Side-chain swaps in an antibody against cytochrome C

The target is cytochrome C from Gammaproteobacteria incertae sedis: MRREIRYICLGLFLPLSMNGSVQAETDTAAELQDHRQLVEMPAKTRALMRADMQDHLAALTTIFALLADDQYEKAGEVAEQRMGKSTMGKHRESGVPPGRYMPLAMRELGWGMHESASELAEVAKQGDVNKTYTALQKLTAGCVGCHMAYRTR

The starting binder is an antibody Fv with heavy and light variable domains: VH: EVQLVESGGGLVQPGGSLRLSCAASGFTRSGRLSHWVRQAPGKGLEWVASINTFSDDTSYADSVKGRFTISADTSKNTAYLQMNSLRAEDTAVYYCARYLFNLLDSGVPDSRFYWGQGTLVTVSS VL: DIQMTQSPSSLSASVGDRVTITCRASQSIYDDLAWYQQKPGSAPSLLIYSASNLASGVPSRFSGSRSGTDFTLTISSLQPEDFATYYCQQSNDWFRMTFGQGTKVEIK

A model of the two together, with the target as the first chain:
């Protein structure tokens, strides 16, 4: 959602005369409309993506638990092993790698997310809480960008 | 404001070499894709080369393969095109283009290509 | 390689006319298409990015749309400054960027 945009806007009809106000149902419906770009993928590819997304969420939970226990370097190792640059291309030989079916901006967000996870792995070795949370915020901002912009079936 | 400035063009004899540079400035977010595109006099736009600094993959048009090399120095935000064994048909204005993206306040990406103003390469005796 | 088939190669029109230029991609490129305007002696300038987004400073008479692999640039009311050559460009295949052949718009 880019902004509070009212595409349908603007009172194309006036259905509610008894209460003396213009019916806002058109604006409400427009605000609830899913404006994310549909990304068409084969069913096998969607399954691979869903498994990856679930694994990334599990990885984030593990990272948070390790940080809460002051295990900064180990949190960074999990970030690299589960989300880092070293995980790129793990579906290459599947015949249906997810990147093949993505718009360019979505792939750029993916490259950025994997880079940010590797950066977190390096930064976490320093043991600095502020630098580690800054790197973690950058990583999760990549997740948010993709999930706010794109959808699959 | 994003600015891309090409440099290094000029007059060169056939068989000679030139190195083009494309310096980027004014961006708040980096992208990983840089390209060179050229336009011969009176002709359309022709893609020449690309580099992805995430993967270090490069790609070239068949007309320049083996003679041109694209590279990037991310610490200087600069892409390069090394042009060797130049021919008269390489005469063109050379543009650099870079894919840059920003996340809007909503978290949605806003991404596009930015272009420089071009640098002229003339290959003639 | 993703081929971009742009049509027409040229057209003649009068000021005030509605002008439509099309590009067809040989495969899905989502909205990874840009439109450029180029005047003689000048660099190409961006009109439309991501198929339908108007670039900064571009008049609202320009619009872009997509239907599947078919992309359309529309000039709703042609102005004297709009006589130029127009190119489409796909970027879904970053590895091999491709352009349409161009459409020259001339004054009738």
């Amino acid at each position: 959602m880019r902004r509070e945009i009212r595409y349908i806007c603007l009172g194309l009809f006036l259905p509610l005369s008894m209460n003396g106000s213009v019916q806002a149902e058109t604006d409400t419906a427009a605000e609830l409309q899913d404006h994310r770009q549909l990304v068409e993928m084969p069913a096998k590819t969607r399954a691979l993506m869903r498994a990856d997304m679930q694994d990334h969420l599990a990885a984030l939970t593990t990272i948070f638990a390790l940080l809460a226990d002051d295990q900064y370097e180990k949190a960074g190792e999990v970030a690299e092993q589960r989300m880092g640059k070293s995980t790129m291309g793990k579906h290459r030989e599947s015949g249906v790698p997810p990147g093949r079916y993505m718009p360019l901006a979505m792939r750029e967000l993916g490259w950025g997310m994997h880079e940010s996870a590797s950066e977190l792995a390096e930064v976490a070795k320093q043991g600095d809480v502020n630098k580690t949370y800054t790197a973690l915020q950058k990583l999760t901002a990549g997740c948010v960008g993709c999930h706010m912009a794109y959808r699959t079936r | 404001e994003v600015q891309l400035v090409e440099s290094g063009g000029g007059l060169v004899q056939p068989g000679g070499s030139l190195r083009l540079s494309c310096a980027a400035s004014g961006f708040t977010r980096s992208g990983r894709l840089s390209h060179w595109v050229r336009q011969a006099p009176g002709k359309g736009l022709e893609w020449v080369a690309s580099i992805n600094t995430f993967s270090d993959d490069t790609s070239y048009a068949d007309s320049v393969k083996g003679r041109f090399t694209i590279s990037a120095d991310t610490s200087k935000n600069t892409a390069y095109l090394q042009m060797n064994s130049l021919r008269a048909e390489d005469t063109a204005v050379y543009y650099c283009a870079r894919y840059l993206f920003n996340l809007l306040d909503s978290g949605v990406p806003d991404s596009r290509f930015y272009w420089g103003q071009g640098t002229l390469v003339t290959v003639s005796s | 390689d993703i081929q971009m088939t742009q049509s027409p190669s040229s057209l003649s029109a009068s000021v005030g006319d509605r002008v439509t230029i099309t590009c067809r991609a040989s495969q899905s490129i989502y909205d990874d298409l840009a439109w450029y305007q180029q005047k003689p002696g000048s660099a190409p300038s961006l009109l439309i990015y991501s198929a339908s987004n108007l670039a900064s400073g571009v008049p609202s008479r320009f619009s872009g749309s997509r239907s599947g692999t078919d992309f359309t640039l529309t000039i709703s009311s042609l102005q004297p400054e709009d006589f130029a050559t127009y190119y489409c460009q796909q970027s879904n295949d970053w590895f091999r960027m491709t352009f349409g052949q161009g459409t020259k718009v001339e004054i009738k």

Every complex here is a computed model, and every outcome a prediction rather than a measurement. Numbering runs sequentially along each chain, not by an antibody scheme. Binder residues are labelled heavy or light; all others belong to the target.

The site is largely helical, with hydrophobic L104 and W111 beside acidic E108 and E115 and basic R107. Loop residues V39, E40, M102 and P103 lie alongside. Each variant is made from the working design, the best so far, and compared with it.

Variant 1. If heavy L33→A + heavy G107→A + heavy D110→M are made, the binder is predicted to bind far worse. Heavy L33, in CDR-H1, rests against L104 and W111, and alanine probably leaves that hydrophobic surface poorly covered. The variant cannot be placed reliably on the target, however, and the CDR-H3 swaps may contribute. The starting design stays.

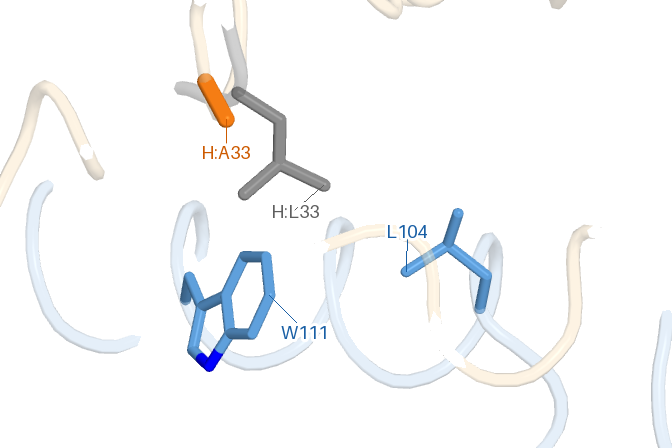
Heavy L33→A overlaid on the earlier pose near L104 and W111, with the old side chain gray, the new one orange and target residues blue. Throughout, dashed lines are the polar contacts of just the one model drawn; the discussion ignores those that don't recur across predictions.

Variant 2. The modelled interface after heavy S106→T + heavy D110→F + light S91→V is plausibly less stable. The heavy swaps, at the fringe of the site, add no contact. Light V91 sits more closely against L104, but heavy F113 loses that residue, and heavy R29 approaches the similarly charged K138. These costs may outweigh the gain, and the swaps are dropped.

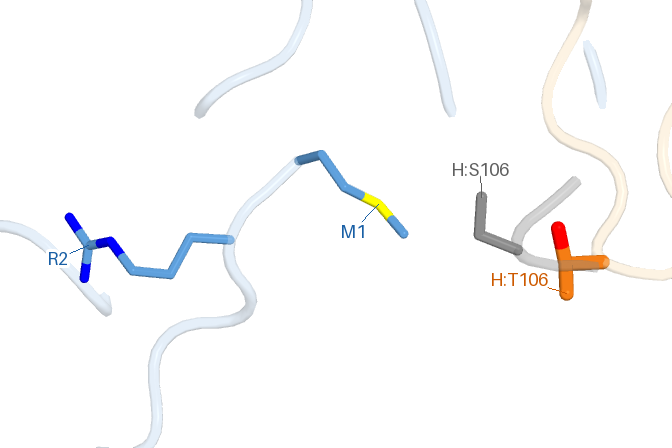
Heavy S106→T, with target M1 and R2.

Variant 3. With heavy G107→N + light Y30→I + light N53→D in place, the binder is expected to fall far short of the working design. No reliable complex emerges. Light Y30, in CDR-L1, lies against V39, Y101, M102 and P103 and hydrogen-bonds to the backbone of E40 and Y101. Isoleucine has neither ring nor hydroxyl, making it the likeliest cause, since the other positions hardly meet the target. Nothing is kept.

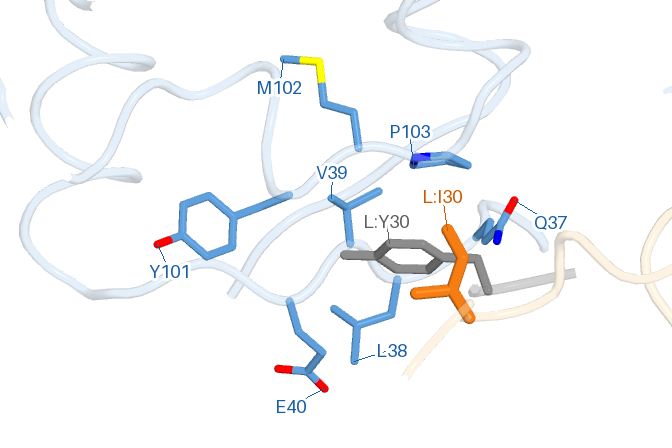
Light Y30→I overlaid on the earlier pose, with Q37 to E40 and Y101 to P103.

Variant 4. In predicted binding, the heavy F54→Y + light W94→E variant is improved. Heavy Y54, in CDR-H2, retains contact with K85, M88, W111 and E115, reaches H114, and hydrogen-bonds through its backbone to K85. Light E94, in CDR-L3, gives up L104 but stays against W111 and forms a salt bridge with R107. Either the longer reach or the charge pairing could explain the gain. Both swaps enter the working design.

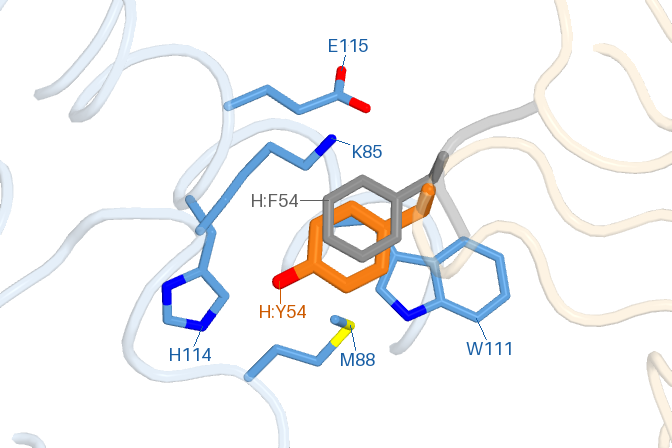
Heavy F54→Y, with K85, M88, W111, H114 and E115.

Variant 5. If heavy Y54→W + heavy S55→I + light E94→I are made, computed binding is far worse. Heavy W54 loses H114 and the hydrogen bond to K85, heavy I55 only grazes M88 and R92, and uncharged light I94 cannot pair with R107. Heavy R32 also loses its salt bridge to E108. Hydrophobic bulk seems a poor replacement for these polar contacts, and the swaps are discarded.

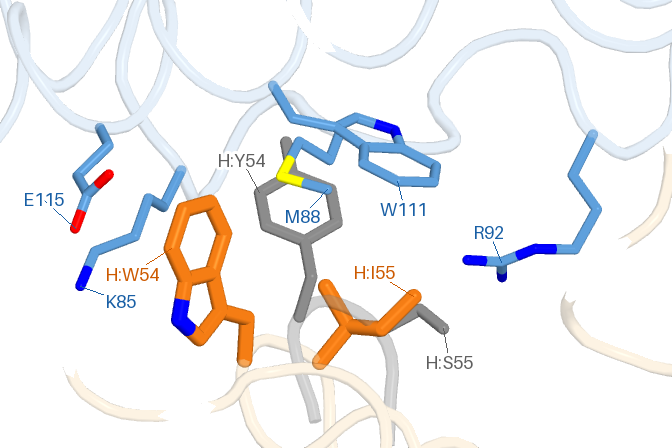
Heavy Y54→W + heavy S55→I near K85, M88, R92, W111 and E115, with the old binder overlaid on the new pose.

Variant 6. The interface after heavy S111→T + light Y30→L is predicted to be far less stable, and the binder's placement is uncertain. Heavy S111 only brushes A105, so suspicion falls on light L30, whose side chain cannot reproduce tyrosine's hydrogen bonds. The working design stands.

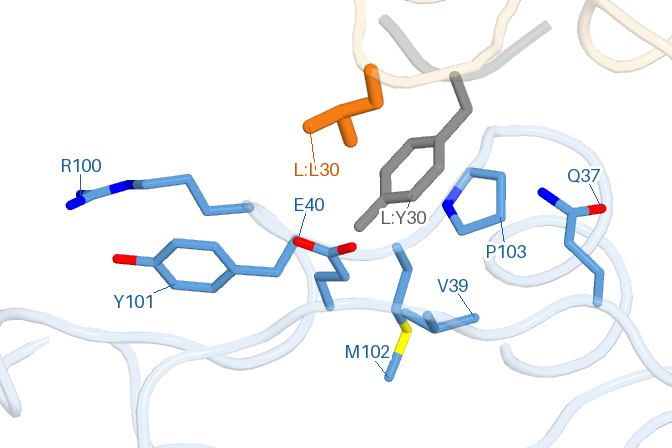
Light Y30→L, with V39, E40 and R100 to P103.

Variant 7. With heavy G31→S + heavy G107→H + light D31→N in place, the binder is predicted to outperform the working design. In CDR-H3, heavy G107 merely skims G145, whereas histidine supplies a ring that rests on M148. Heavy S31 makes no lasting contact, light N31 still grazes Q37, and light D32 loses its packing against L104. Histidine is the most visible explanation, though it is not tested alone. All three swaps carry forward.

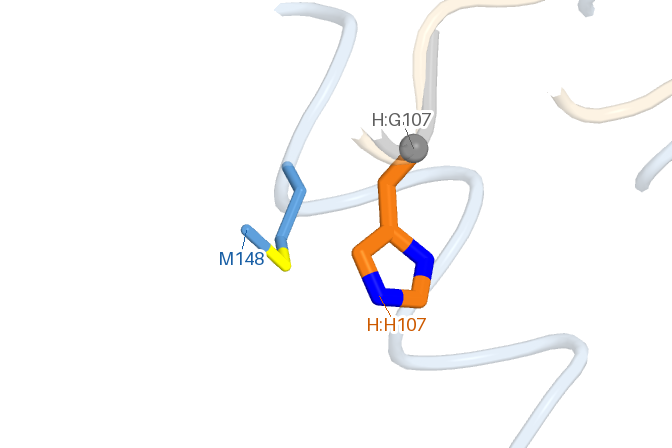
Heavy G107→H, with M148.

Variant 8. Binding-wise, the heavy L103→H + light D93→Y variant is severely impaired in the model. Heavy H103 keeps L109 but loses G145. Light Y93 loses aspartate's faint contact with R107, and neighbouring light E94 lets go of R107 and W111, while heavy Y54 loses H114. Swaps can apparently disturb contacts beyond their own positions. Neither is kept.

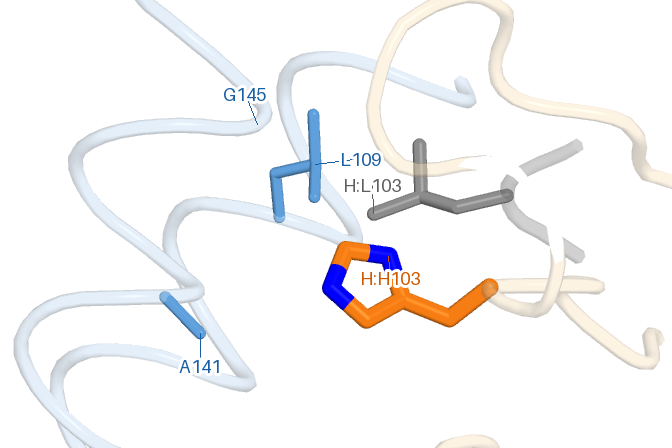
Heavy L103→H, with L109, A141 and G145.

Variant 9. If heavy R32→H + heavy H107→Y + light E94→W are made, the binder is expected to bind far worse. Heavy Y107 spreads over A141, V144 and M148. However, the shorter, mostly neutral heavy H32 forfeits the salt bridges to E108 and E115, and light W94 forfeits the bridge to R107. Extra packing seems unable to repay the lost charge pairing, so the working design remains.

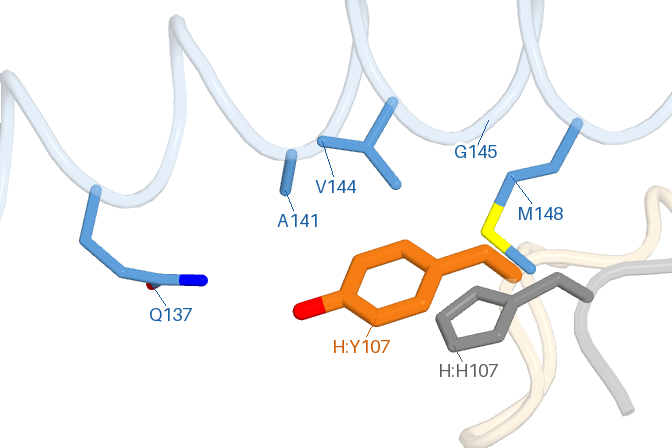
Heavy H107→Y, with Q137, A141, V144, G145 and M148.

Variant 10. The computed interface after light Y30→V + light E94→M is plausibly far less stable. There is no dependable complex to inspect, but valine is probably too small to cover the surface around P103, and methionine offers R107 no opposite charge. Both are dropped.

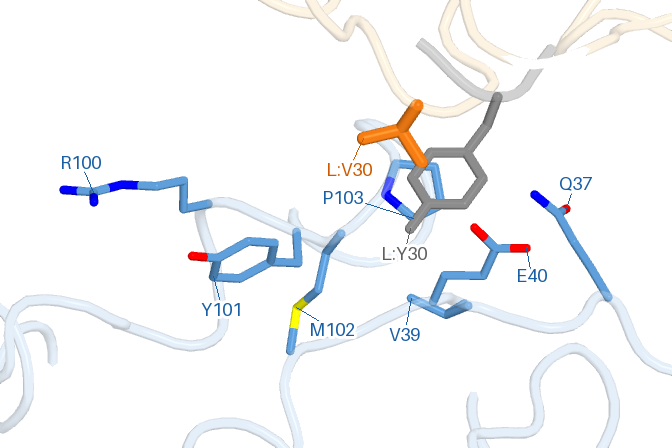
Light Y30→V, with V39, E40 and R100 to P103.

Variant 11. With heavy Y54→F + heavy F113→M in place, the binder is predicted to underperform the working design. Without the hydroxyl, heavy F54 no longer reaches H114, and flexible heavy M113 loses the contact that phenylalanine makes with L104. Other packing slips too, including light Y30 against Y101. Either swap may be responsible, and neither is retained.

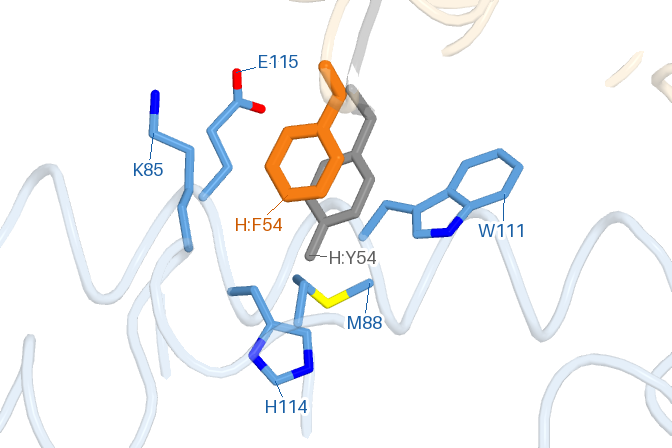
Heavy Y54→F, with K85, M88, W111, H114 and E115.

Variant 12. In predicted binding, the heavy S111→G + light D32→Y + light D93→A variant is greatly impaired, with no trustworthy placement. Light D32 sits against P103 and hydrogen-bonds to the backbone of L104, a close approach that bulky tyrosine may not fit. The other positions touch the target only faintly, although glycine could loosen CDR-H3. The variant is set aside.

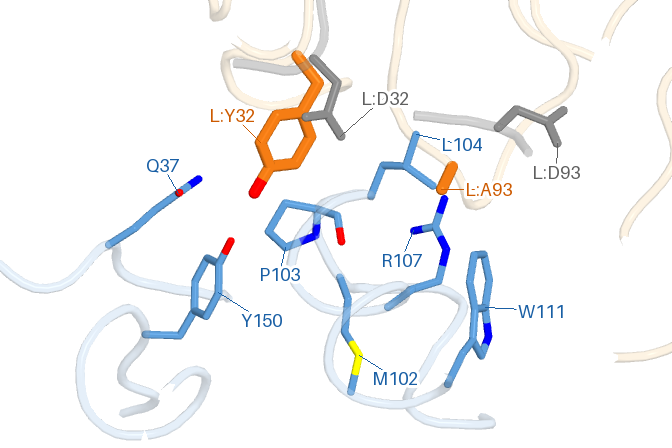
Light D32→Y + light D93→A overlaid on the earlier pose, with M102, P103, L104, R107 and W111.

Variant 13. If heavy R29→Y + heavy Y99→R + light S91→T are made, the binder is predicted to bind better. Heavy R99, in CDR-H3, keeps the contact with L104 and forms a salt bridge to E108. Heavy positions 29 and 32 lose their bridges to that glutamate, and heavy Y29 makes no lasting contact. Light T91 still only brushes L104, while heavy H107 gains A141. Arginine's hydrocarbon stem and charged tip plausibly suit adjoining hydrophobic and acidic surfaces, though its effect is not isolated. All three swaps are adopted.

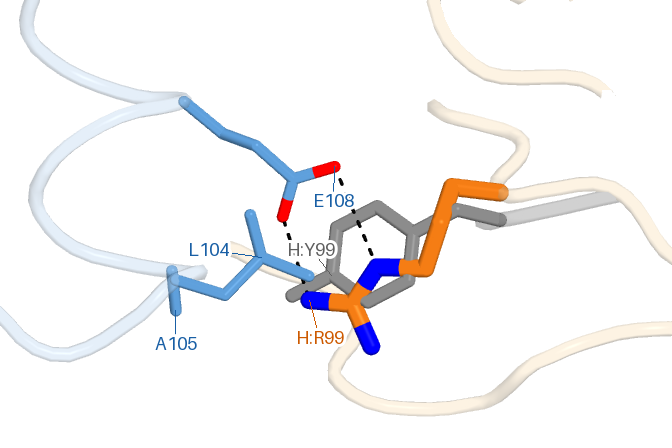
Heavy Y99→R, with L104, A105 and E108.

Variant 14. The modelled interface after light Y30→F + light N92→I is far less stable. Light F30 retains a ring but holds no steady contact, suggesting that tyrosine's hydroxyl helps seat it. Light I92 keeps its backbone hydrogen bond to R107 but loses the side-chain bond to the backbone of M102, so the cost may be shared. Both swaps are rejected.

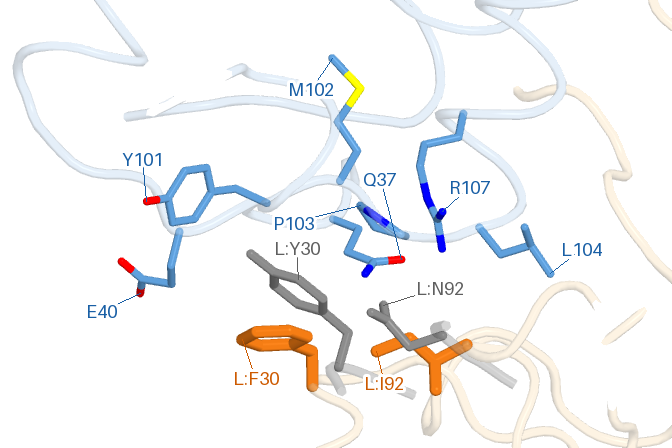
Light Y30→F + light N92→I, with E40, Y101 to L104 and R107.

Variant 15. With heavy R32→K + light D32→S + light N92→K in place, the binder is expected to trail far behind the working design. No reliable complex shows why. Lysine preserves heavy R32's charge but lacks its flat tip, which may suit W111 and E115. The light swaps may break hydrogen bonds to the backbone of L104 and M102. None is kept.

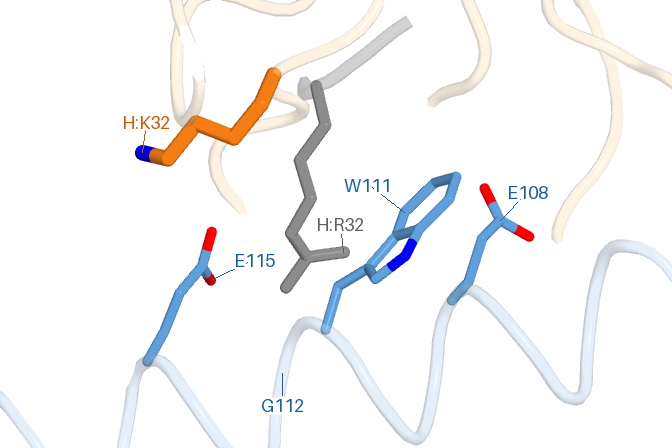
Heavy R32→K overlaid on the earlier pose, with E108, W111, G112 and E115.

The best design is variant 13, predicted to bind far better than the start: VH: EVQLVESGGGLVQPGGSLRLSCAASGFTYSSRLSHWVRQAPGKGLEWVASINTYSDDTSYADSVKGRFTISADTSKNTAYLQMNSLRAEDTAVYYCARRLFNLLDSHVPDSRFYWGQGTLVTVSS VL: DIQMTQSPSSLSASVGDRVTITCRASQSIYNDLAWYQQKPGSAPSLLIYSASNLASGVPSRFSGSRSGTDFTLTISSLQPEDFATYYCQQTNDEFRMTFGQGTKVEIK

It carries heavy R29→Y + G31→S + F54→Y + Y99→R + G107→H and light D31→N + S91→T + W94→E, and its interface is modelled with confidence.

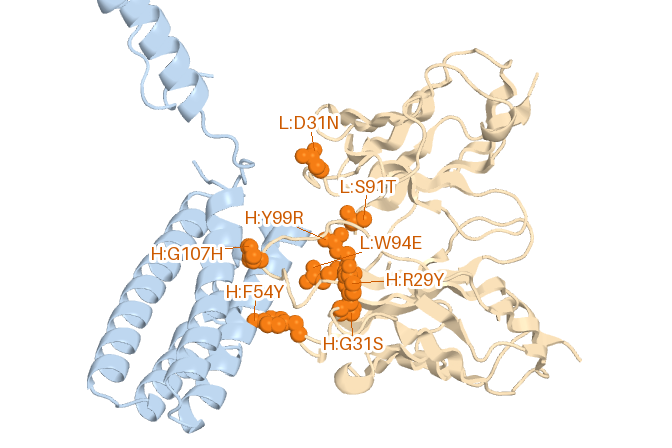
The final complex, with the target pale blue, the binder pale orange and side chains that differ from the start as orange spheres.

Against this target, the predictions favor covering L104 and W111, as heavy L33 does, and matching the surrounding charges: arginine at heavy 32 for E115, arginine at heavy 99 for E108, and glutamate at light 94 for R107. They favor tyrosine at light 30, aspartate at light 32 and asparagine at light 92 for hydrogen bonds to the target's backbone. Tyrosine at heavy 54 and histidine at heavy 107 extend the packing toward H114 and A141.

Because the swaps come in groups, each preference is an inference. The most consistent warning is against replacing light Y30, since every variant that does so is predicted to bind far worse. The predictions also discourage shrinking heavy L33 and trading salt bridges or hydrogen bonds for hydrophobic bulk.